# Nanobody designs against a DUF5666 domain-containing protein

The target was a DUF5666 domain-containing protein from Hyalangium minutum, possibly a single domain of it.

Target sequence: MGPGSVVRQSAPNTEVFQGTLRALEGDRMRMVDANGYVYEFGVGQQTRIMGPEGESVSPQSLREGMPVRIVTQPGGTENEVVTLQAFNPVSASSQ

Starting nanobody, numbered sequentially rather than by an antibody scheme: QVQLQESGGGLVQPGGSLRLSCAASGTRFKNSQDGWYRQAPGKERELVASIKNPRGKAYAESVEGRFTISRDNVKNTLYLQMNSLKPEDTAMYYCRDKNSKSWGQGTQVTVSS

Folding the sequences together gives this model.
Amino acid sequence: MGPGSVVRQSAPNTEVFQGTLRALEGDRMRMVDANGYVYEFGVGQQTRIMGPEGESVSPQSLREGMPVRIVTQPGGTENEVVTLQAFNPVSASSQ
Amino acid sequence: QVQLQESGGGLVQPGGSLRLSCAASGTRFKNSQDGWYRQAPGKERELVASIKNPRGKAYAESVEGRFTISRDNVKNTLYLQMNSLKPEDTAMYYCRDKNSKSWGQGTQVTVSS
Repeated sequence: MGPGSVVRQSAPNTEVFQGTLRALEGDRMRMVDANGYVYEFGVGQQTRIMGPEGESVSPQSLREGMPVRIVTQPGGTENEVVTLQAFNPVSASSQ
Repeated sequence: QVQLQESGGGLVQPGGSLRLSCAASGTRFKNSQDGWYRQAPGKERELVASIKNPRGKAYAESVEGRFTISRDNVKNTLYLQMNSLKPEDTAMYYCRDKNSKSWGQGTQVTVSS
């Protein structure tokens, strides 16, 4: 049993993680999975940040506690997030 | 054939620090599922921290921000740096690699008070 046990097939060279957003600060983010484990990921300018329907959203609209789905890529950057999709956003500005 | 040797435990005061080490022989620490576990009296063994690669680390929420896992692939050694220790961290600490299904003897960490 591994922490963040949602590890996808390695054939597409990406990994998928699911959990709850704990922090998004500068070039790093943290997520808590369903088992209570906290993951640390790198976030860059190329990271696509999306709402529940795949629409682009501002990083400033993300809040701790939002369910998230994280896709990472292998490469020279540590655990760099390719897409961050947040669900049930609590941002009032989106309405 | 696989030997895991934990060390570095001891008695410390609340707020103190310890660094645990786990040397392995007969196997190599690899990506996912290498990690540190702990078991307090009367409780089930729980994963404390794991390391998939130098970039992929995960922690139990109760130790986030206080504990840091690391691995030295040259020495084939897994480390757990424990800072800001609390009485609830008192437990026997074990390391484990993915290929070994047995546990070592562990190293006792006791945070008094």

All structures and binding effects described here were predicted by computation, not measured.

## Design 1: S50F, A58V and Y59K

These replacements fell in CDR2 of the starting nanobody, which had no reliably modelled position on the target and so no assignable contacts. The combination was computed to be unfavorable. Its placement was also uncertain, leaving no structural explanation, and the starting sequence remained the incumbent.

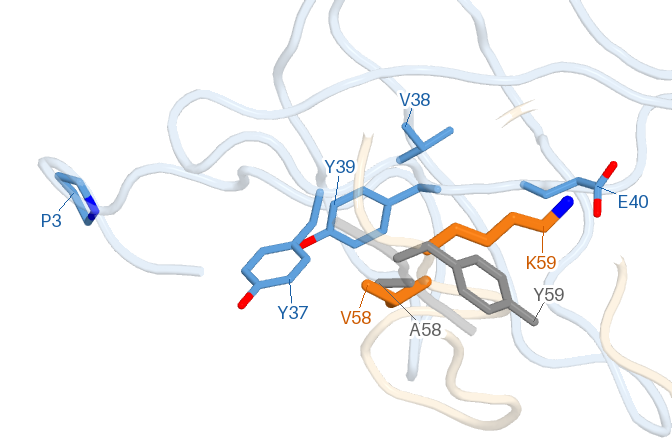
Y59K and A58V with target Y37, V38, Y39 and E40, showing old side chains in gray, new ones in orange and target residues in blue. Throughout, dashed lines are the polar contacts of just the one model drawn; only those that persist from model to model count as bonds in the text.

## Design 2: G56T, K57Y and Y59F

Three other CDR2 replacements were made in the unplaced starting nanobody. The modelled interface improved greatly, and this design became the incumbent.

Binder T56 lay against target F41 and hydrogen-bonded to target E80, including through its backbone. Binder Y57 rested on target E40, and the backbones of Y57 and F59 hydrogen-bonded to those of target E40 and V38, respectively. This pattern suggested that CDR2 had paired with the edge of a target β-strand. All three new residues suit strand geometry, but none could be credited individually.

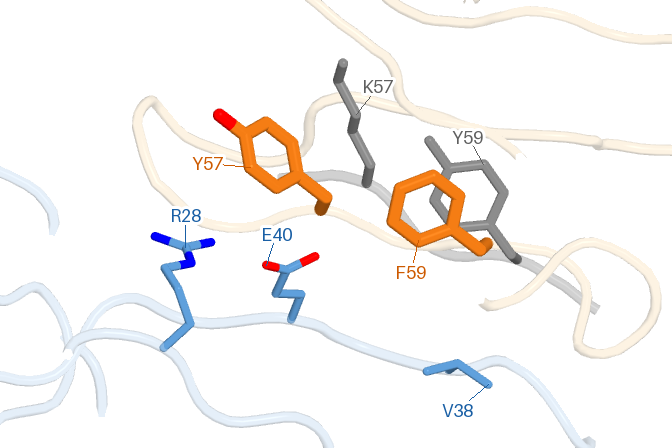
K57Y and Y59F with target R28, V38 and E40.

## Design 3: A58I

Binder A58, between the two backbone-paired residues, touched target Y39. With isoleucine there, the nanobody was expected to be a stronger binder, and the replacement was carried forward.

I58 reached both Y37 and Y39, which project from the same face of the target strand. The larger hydrophobic side chain probably covered these rings better than a methyl group could. Binder K52 also gained a salt bridge to target E15 and contact with F17, while binder N53 lost contact with target P74.

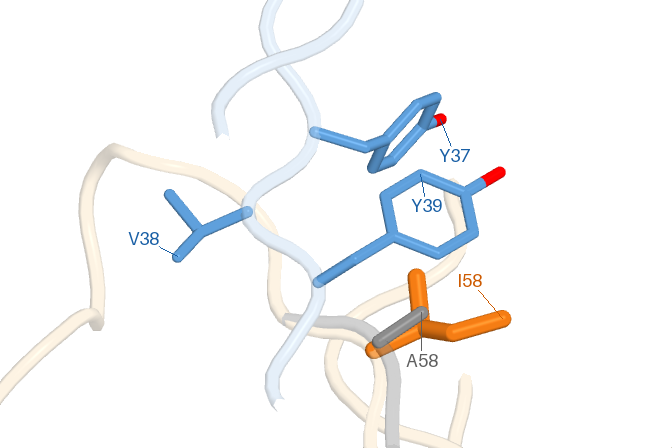
A58I with target Y37, V38 and Y39.

## Design 4: Y57F, I58V and F59N

Binder Y57 and F59 were backbone-paired with target E40 and V38, and I58 covered target Y37 and Y39. The modelled interface deteriorated, so the incumbent stayed.

All those interactions survived, and F57 added contact with target R28. The contacts therefore did not explain the loss, although the smaller valine or the polar asparagine might have contributed.

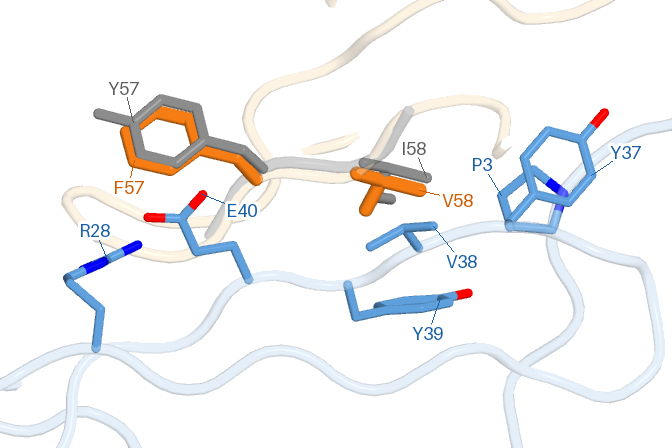
Y57F and I58V with target R28, Y37, V38, Y39 and E40.

## Design 5: N53Y and R55L

Binder N53 hydrogen-bonded to target E80, while R55 formed a salt bridge with target D27 and a hydrogen bond to the E78 backbone. Replacing both was computed to be unfavorable, and neither change was kept.

Y53 found no consistent partner, and L55 simply rested on target E78. Binder K52 lost target F17, and binder E61 lost its backbone bond to target G36. Trading polar interactions for hydrophobic bulk plausibly suited this acidic patch poorly.

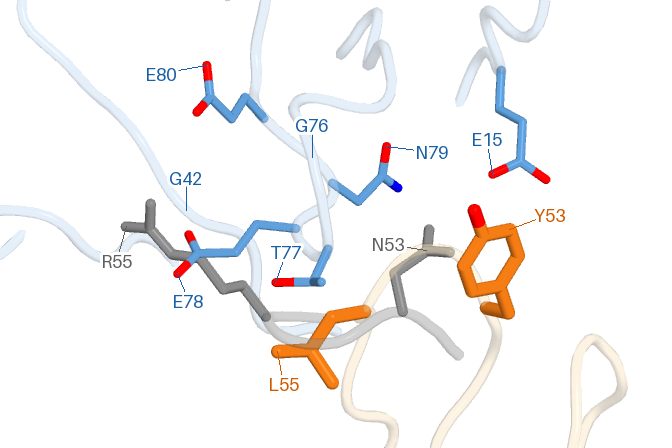
R55L and N53Y with target E15, T77, E78, N79 and E80.

## Design 6: T56L, Y57P and I58L

In the incumbent, T56 engaged target F41 and E80, Y57 paired with target E40, and I58 lay over target Y37 and Y39. The variant was expected to be a much weaker binder and was discarded.

L56 reached target F17, Y39 and F41 without bonding to E80, and L58 retained both tyrosines. P57 only grazed the target strand. Proline lacks an amide hydrogen, so broken strand pairing was a likely cause, though not an isolated one. Binder K52 and E61 also lost interactions, and new contacts from binder R55 and E64 did not compensate.

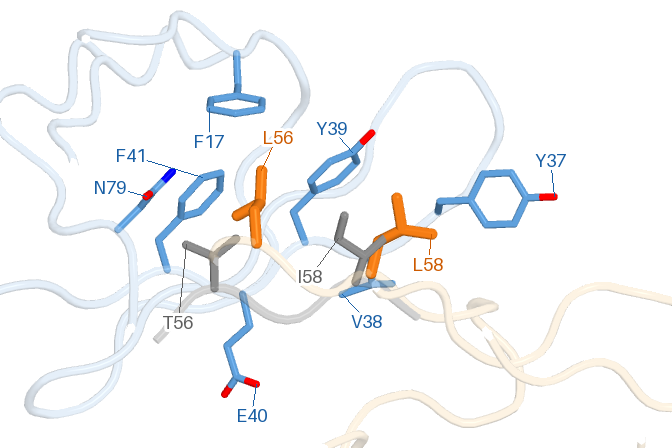
T56L and I58L with target F17, Y37, Y39 and F41.

## Design 7: F59L

Binder F59 met the target through a backbone hydrogen bond with V38. On replacement with leucine, the modelled interface deteriorated sharply, and the incumbent was retained.

L59 made the same bond, so the contacts gave no explanation. An aromatic ring here may support the nanobody's own strand in a shape suited to pairing.

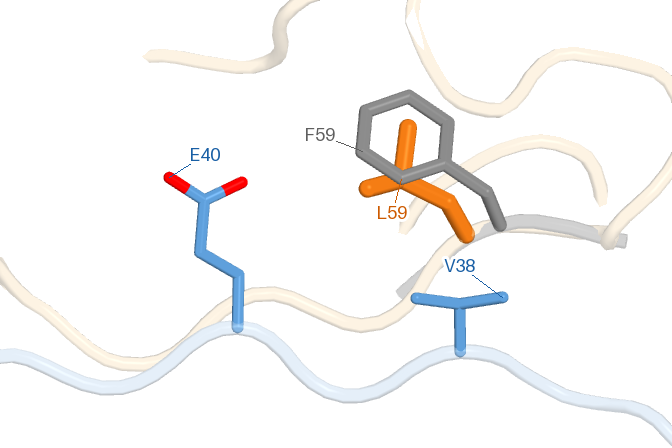
F59L with target V38 and E40.

## Design 8: Y57E, I58L and F59I

These replacements covered the binder stretch running along target Y37 to E40. Together they were computed to be highly unfavorable and were dropped.

Backbone pairing and the tyrosine contacts persisted, while I59 gained contact with target V38 and binder A60 with target Y37. However, binder K52 lost target F17 and binder T56 lost target F41. Repulsion between binder E57 and target E40 was one possible cause, and removal of the ring at position 59 was another.

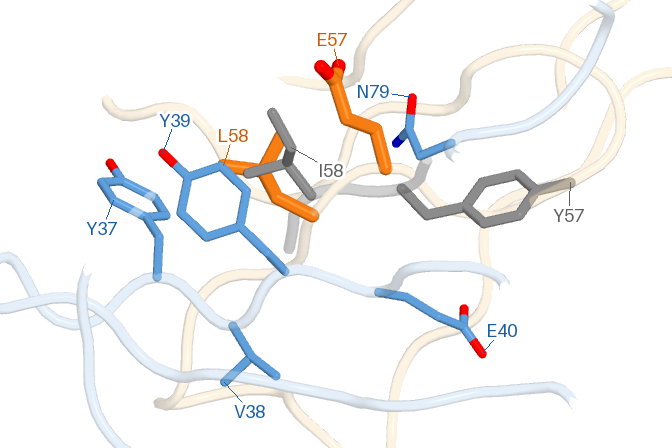
Y57E and I58L with target Y37, V38, Y39 and E40.

## Design 9: R55Y, T56Q and F59Y

Binder R55 bonded to target D27 and E78, T56 engaged target F41 and E80, and F59 paired with target V38. A much weaker binder was expected from these replacements, leaving the incumbent in place.

Y55 made only glancing contacts. Q56 kept target F41 but not the E80 bonds, Y59 preserved the pairing, and binder K52 lost target F17. Larger or differently shaped groups at positions 55 and 56 may have fitted poorly, but their effects could not be separated.

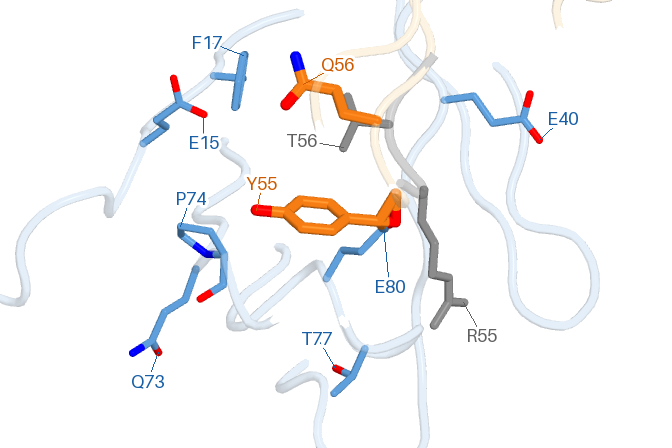
R55Y and T56Q with target E15, F17, E40, T77 and E80.

## Design 10: N53R, I58N and F59L

Binder N53 bonded to target E80, I58 covered target Y37 and Y39, and F59 paired with target V38. The modelled interface deteriorated severely, and the design was set aside.

The nanobody could no longer be placed reliably. F59L had been costly alone, and a polar asparagine facing the target tyrosines may have added to the damage.

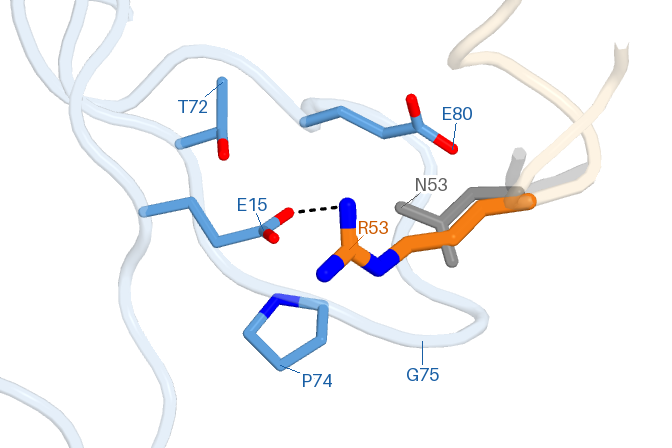
N53R with target E15, T72, P74 and E80.

## Design 11: R55V and I58V

Valine replaced both binder R55, which bonded to target D27 and E78, and binder I58, which lay over target Y37 and Y39. This pair was computed to be strongly unfavorable and was not adopted.

V55 touched target E78 without the arginine's polar bonds, and V58 still reached both tyrosines. A branched residue may have strained the loop at position 55, or the shorter side chain at 58 may have covered the rings less well.

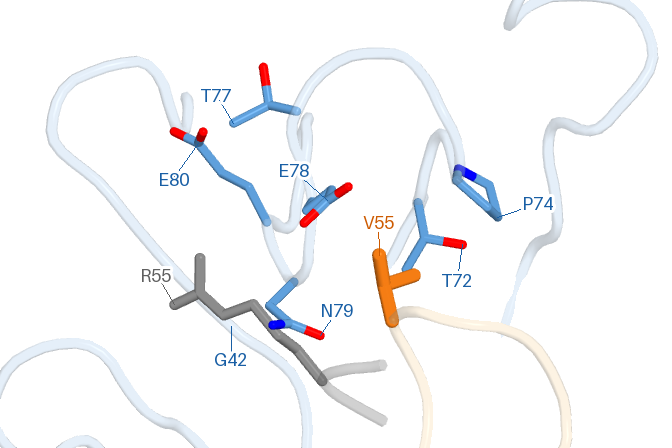
R55V with target T77, E78, N79 and E80.

## Design 12: Y57G

Binder Y57 touched target E40 and paired with its backbone. With glycine there, the nanobody was expected to be a weaker binder, so tyrosine stayed.

G57 retained only the backbone bond. Binder R55 gained a bond to target E80 and binder E64 reached target R30, while binder E61 lost target G36. Glycine's flexibility probably made the paired strand less stable.

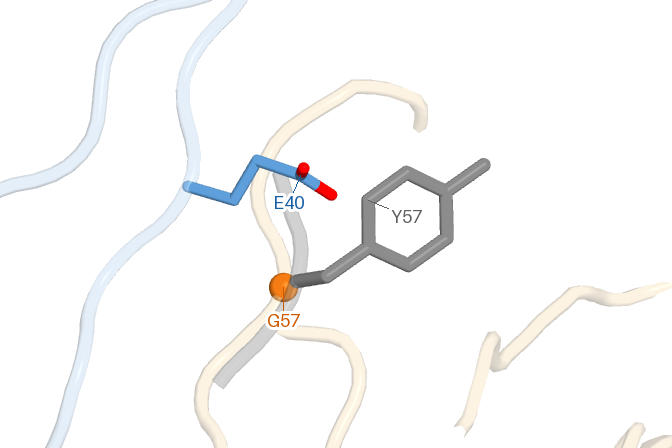
Y57G with target E40.

## Design 13: T56I

Binder T56 lay against target F41 and hydrogen-bonded to E80. Isoleucine left the modelled interface about as favorable as before, and the incumbent kept its place.

I56 gave up the E80 bonds but touched both target F17 and F41. Added hydrophobic contact apparently offset the lost polar interactions.

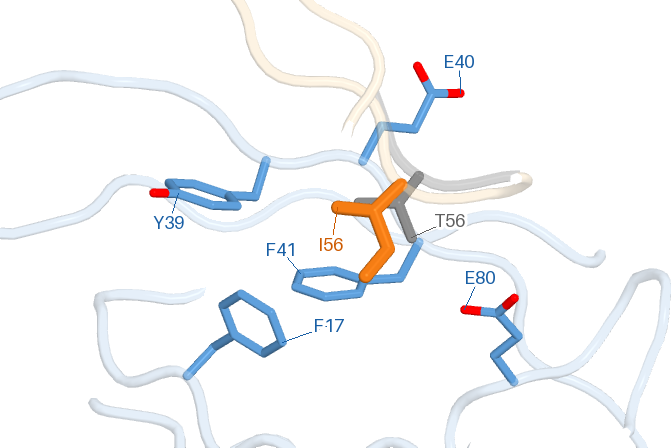
T56I with target F17, F41 and E80.

## Design 14: R55T and F59L

Binder R55 engaged target D27 and E78, and F59 paired with target V38. The modelled interface deteriorated greatly with these replacements, and both were discarded.

T55 rested on target N79 instead, and L59 kept the backbone bond. Because F59L alone had caused a large loss, this result said little about threonine.

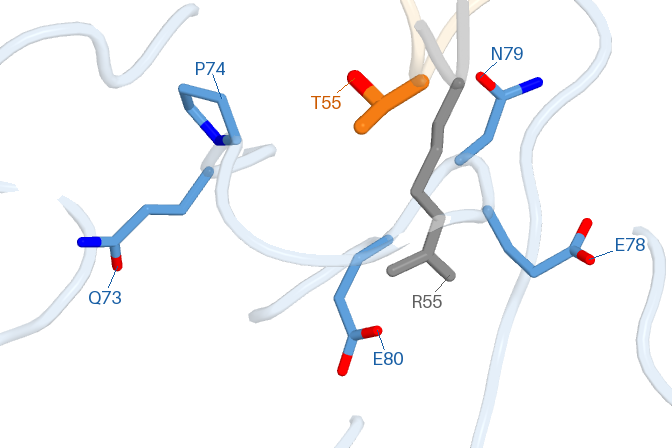
R55T with target E78, N79 and E80, with the old binder laid onto the new pose.

## Design 15: S32G and R55G

Binder S32, in CDR1, had no persistent target contact, whereas R55 bonded to target D27 and E78. The double replacement was computed to be favorable and became the incumbent.

G32 likewise made no lasting contact, and G55 only brushed the target. However, binder P54 gained a backbone hydrogen bond with target N79, and binder E64 reached target R30, while E61 lost its bond to target G36. Glycine at 55 may have let the loop settle more closely, outweighing the lost salt bridge, although a contribution from S32G could not be excluded.

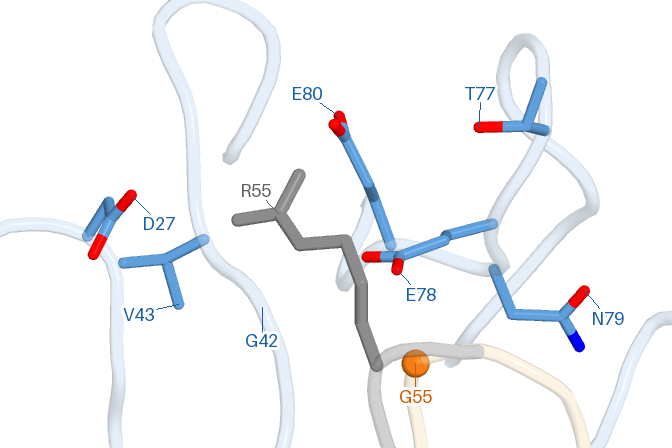
R55G with target D27, G42, E78, N79 and E80.

## Design 16: Y57L

In the new incumbent, binder Y57 met target E40 through backbone pairing. The leucine variant was expected to be a weaker binder and was not kept.

L57 preserved the pairing and added contact with E40, but binder N53 and P54 lost their interactions with target E78 and N79. As with glycine, removing the tyrosine may have changed how CDR2 was supported.

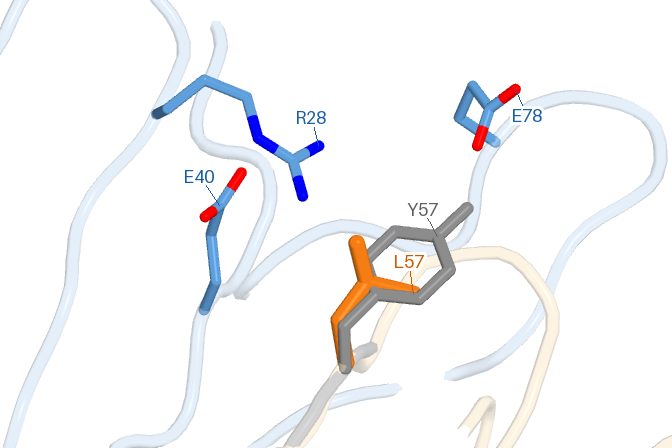
Y57L with target R28, E40 and E78.

## Design 17: T56I and F59Y

Binder T56 now touched only target F41, and F59 paired with target V38. These replacements were computed to be roughly neutral, so the incumbent stayed.

I56 reached target F17, F41, T72 and N79, and Y59 kept the pairing. Binder P54 gained a hydrogen bond to target N79 as binder N53 lost contact with it. Since T56I had been neutral earlier, tyrosine appeared to be an acceptable ring at position 59.

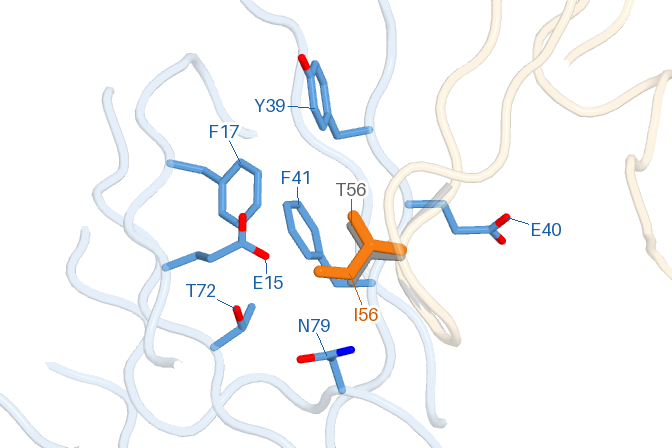
T56I with target F17, F41, T72 and N79.

## Design 18: G55A

Binder G55 lightly skirted the target around E40 to G42, E78 and N79. When alanine added a methyl group, the modelled interface deteriorated, and glycine was retained.

A55 only grazed target E40 and E80. Binder N53 lost its hydrogen bond to target E15 and its contact with N79, and binder P54 lost target E78. This suggested that the loop's fit depended on glycine's small size or backbone freedom.

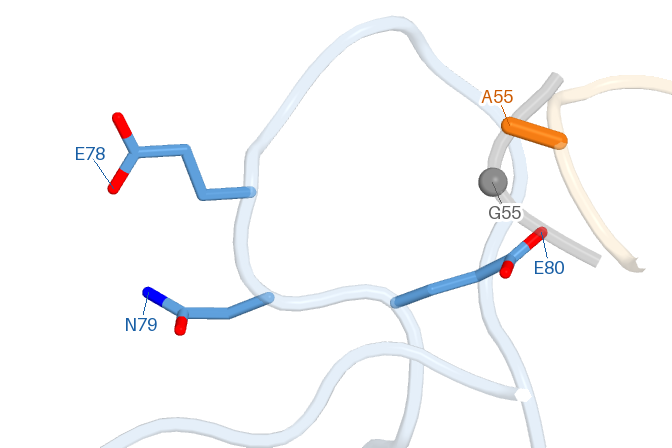
G55A with target E78, N79 and E80.

## Design 19: P54Q and I58G

Binder P54 rested on target E78 and backbone-bonded to N79, while I58 covered target Y37 and Y39. The pair of replacements was computed to be very unfavorable, and the incumbent stood.

Q54 kept the N79 bond, touched target E15 and bonded to the target N13 backbone. G58 and binder S50 each hydrogen-bonded to target Y37, but the hydrophobic cover was gone. That loss was a likely cause, possibly compounded by removing proline's rigidity.

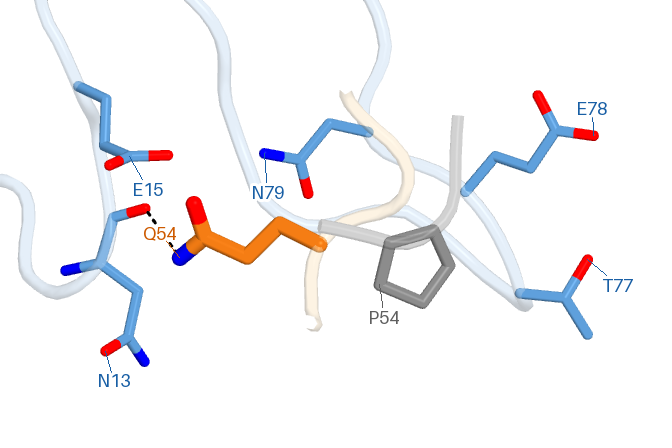
P54Q with target N13, E15, E78 and N79.

## What this target favors

Design 15 was the best overall, carrying S32G, R55G, G56T, K57Y, A58I and Y59F. It had a confidently modelled interface and was expected to be a much stronger binder than the starting nanobody.

Final sequence: QVQLQESGGGLVQPGGSLRLSCAASGTRFKNGQDGWYRQAPGKERELVASIKNPGTYIFAESVEGRFTISRDNVKNTLYLQMNSLKPEDTAMYYCRDKNSKSWGQGTQVTVSS

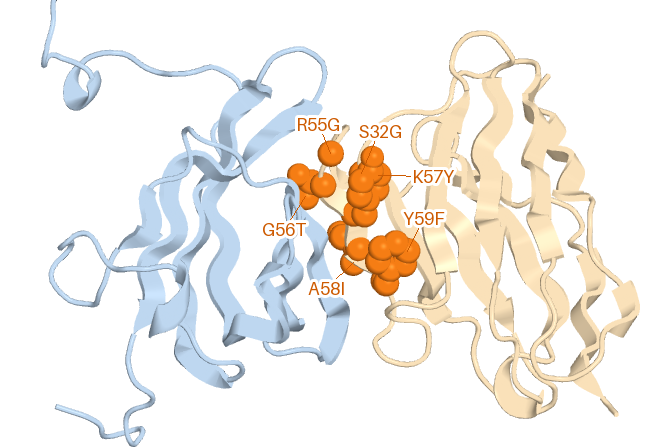
The whole final complex, with the target in pale blue, the binder in pale orange and side chains that differ from the start as orange spheres.

The predictions favored a CDR2 strand paired with the target backbone, binder 57 opposite E40 and binder 59 opposite V38. Tyrosine did best at 57, and phenylalanine or probably tyrosine at 59. Between them, isoleucine at 58 covered target Y37 and Y39, with framework L47 also touching Y37. At 56, threonine and isoleucine served about equally against target F41.

The preceding loop fared best with glycine at 55, alongside binder P54 against target E78 and N79, and binder K52 and N53 bonding to target E15. Framework E61 formed a salt bridge with target R22, and framework E64 with both R22 and R30, although neither binder residue was varied.

The predictions argued against glycine or leucine at 57, leucine at 59, and alanine at 55 or 58. Proline or glutamate at 57, small or polar residues at 58, and hydrophobic bulk at 55 also looked unpromising, though that evidence came from combined replacements.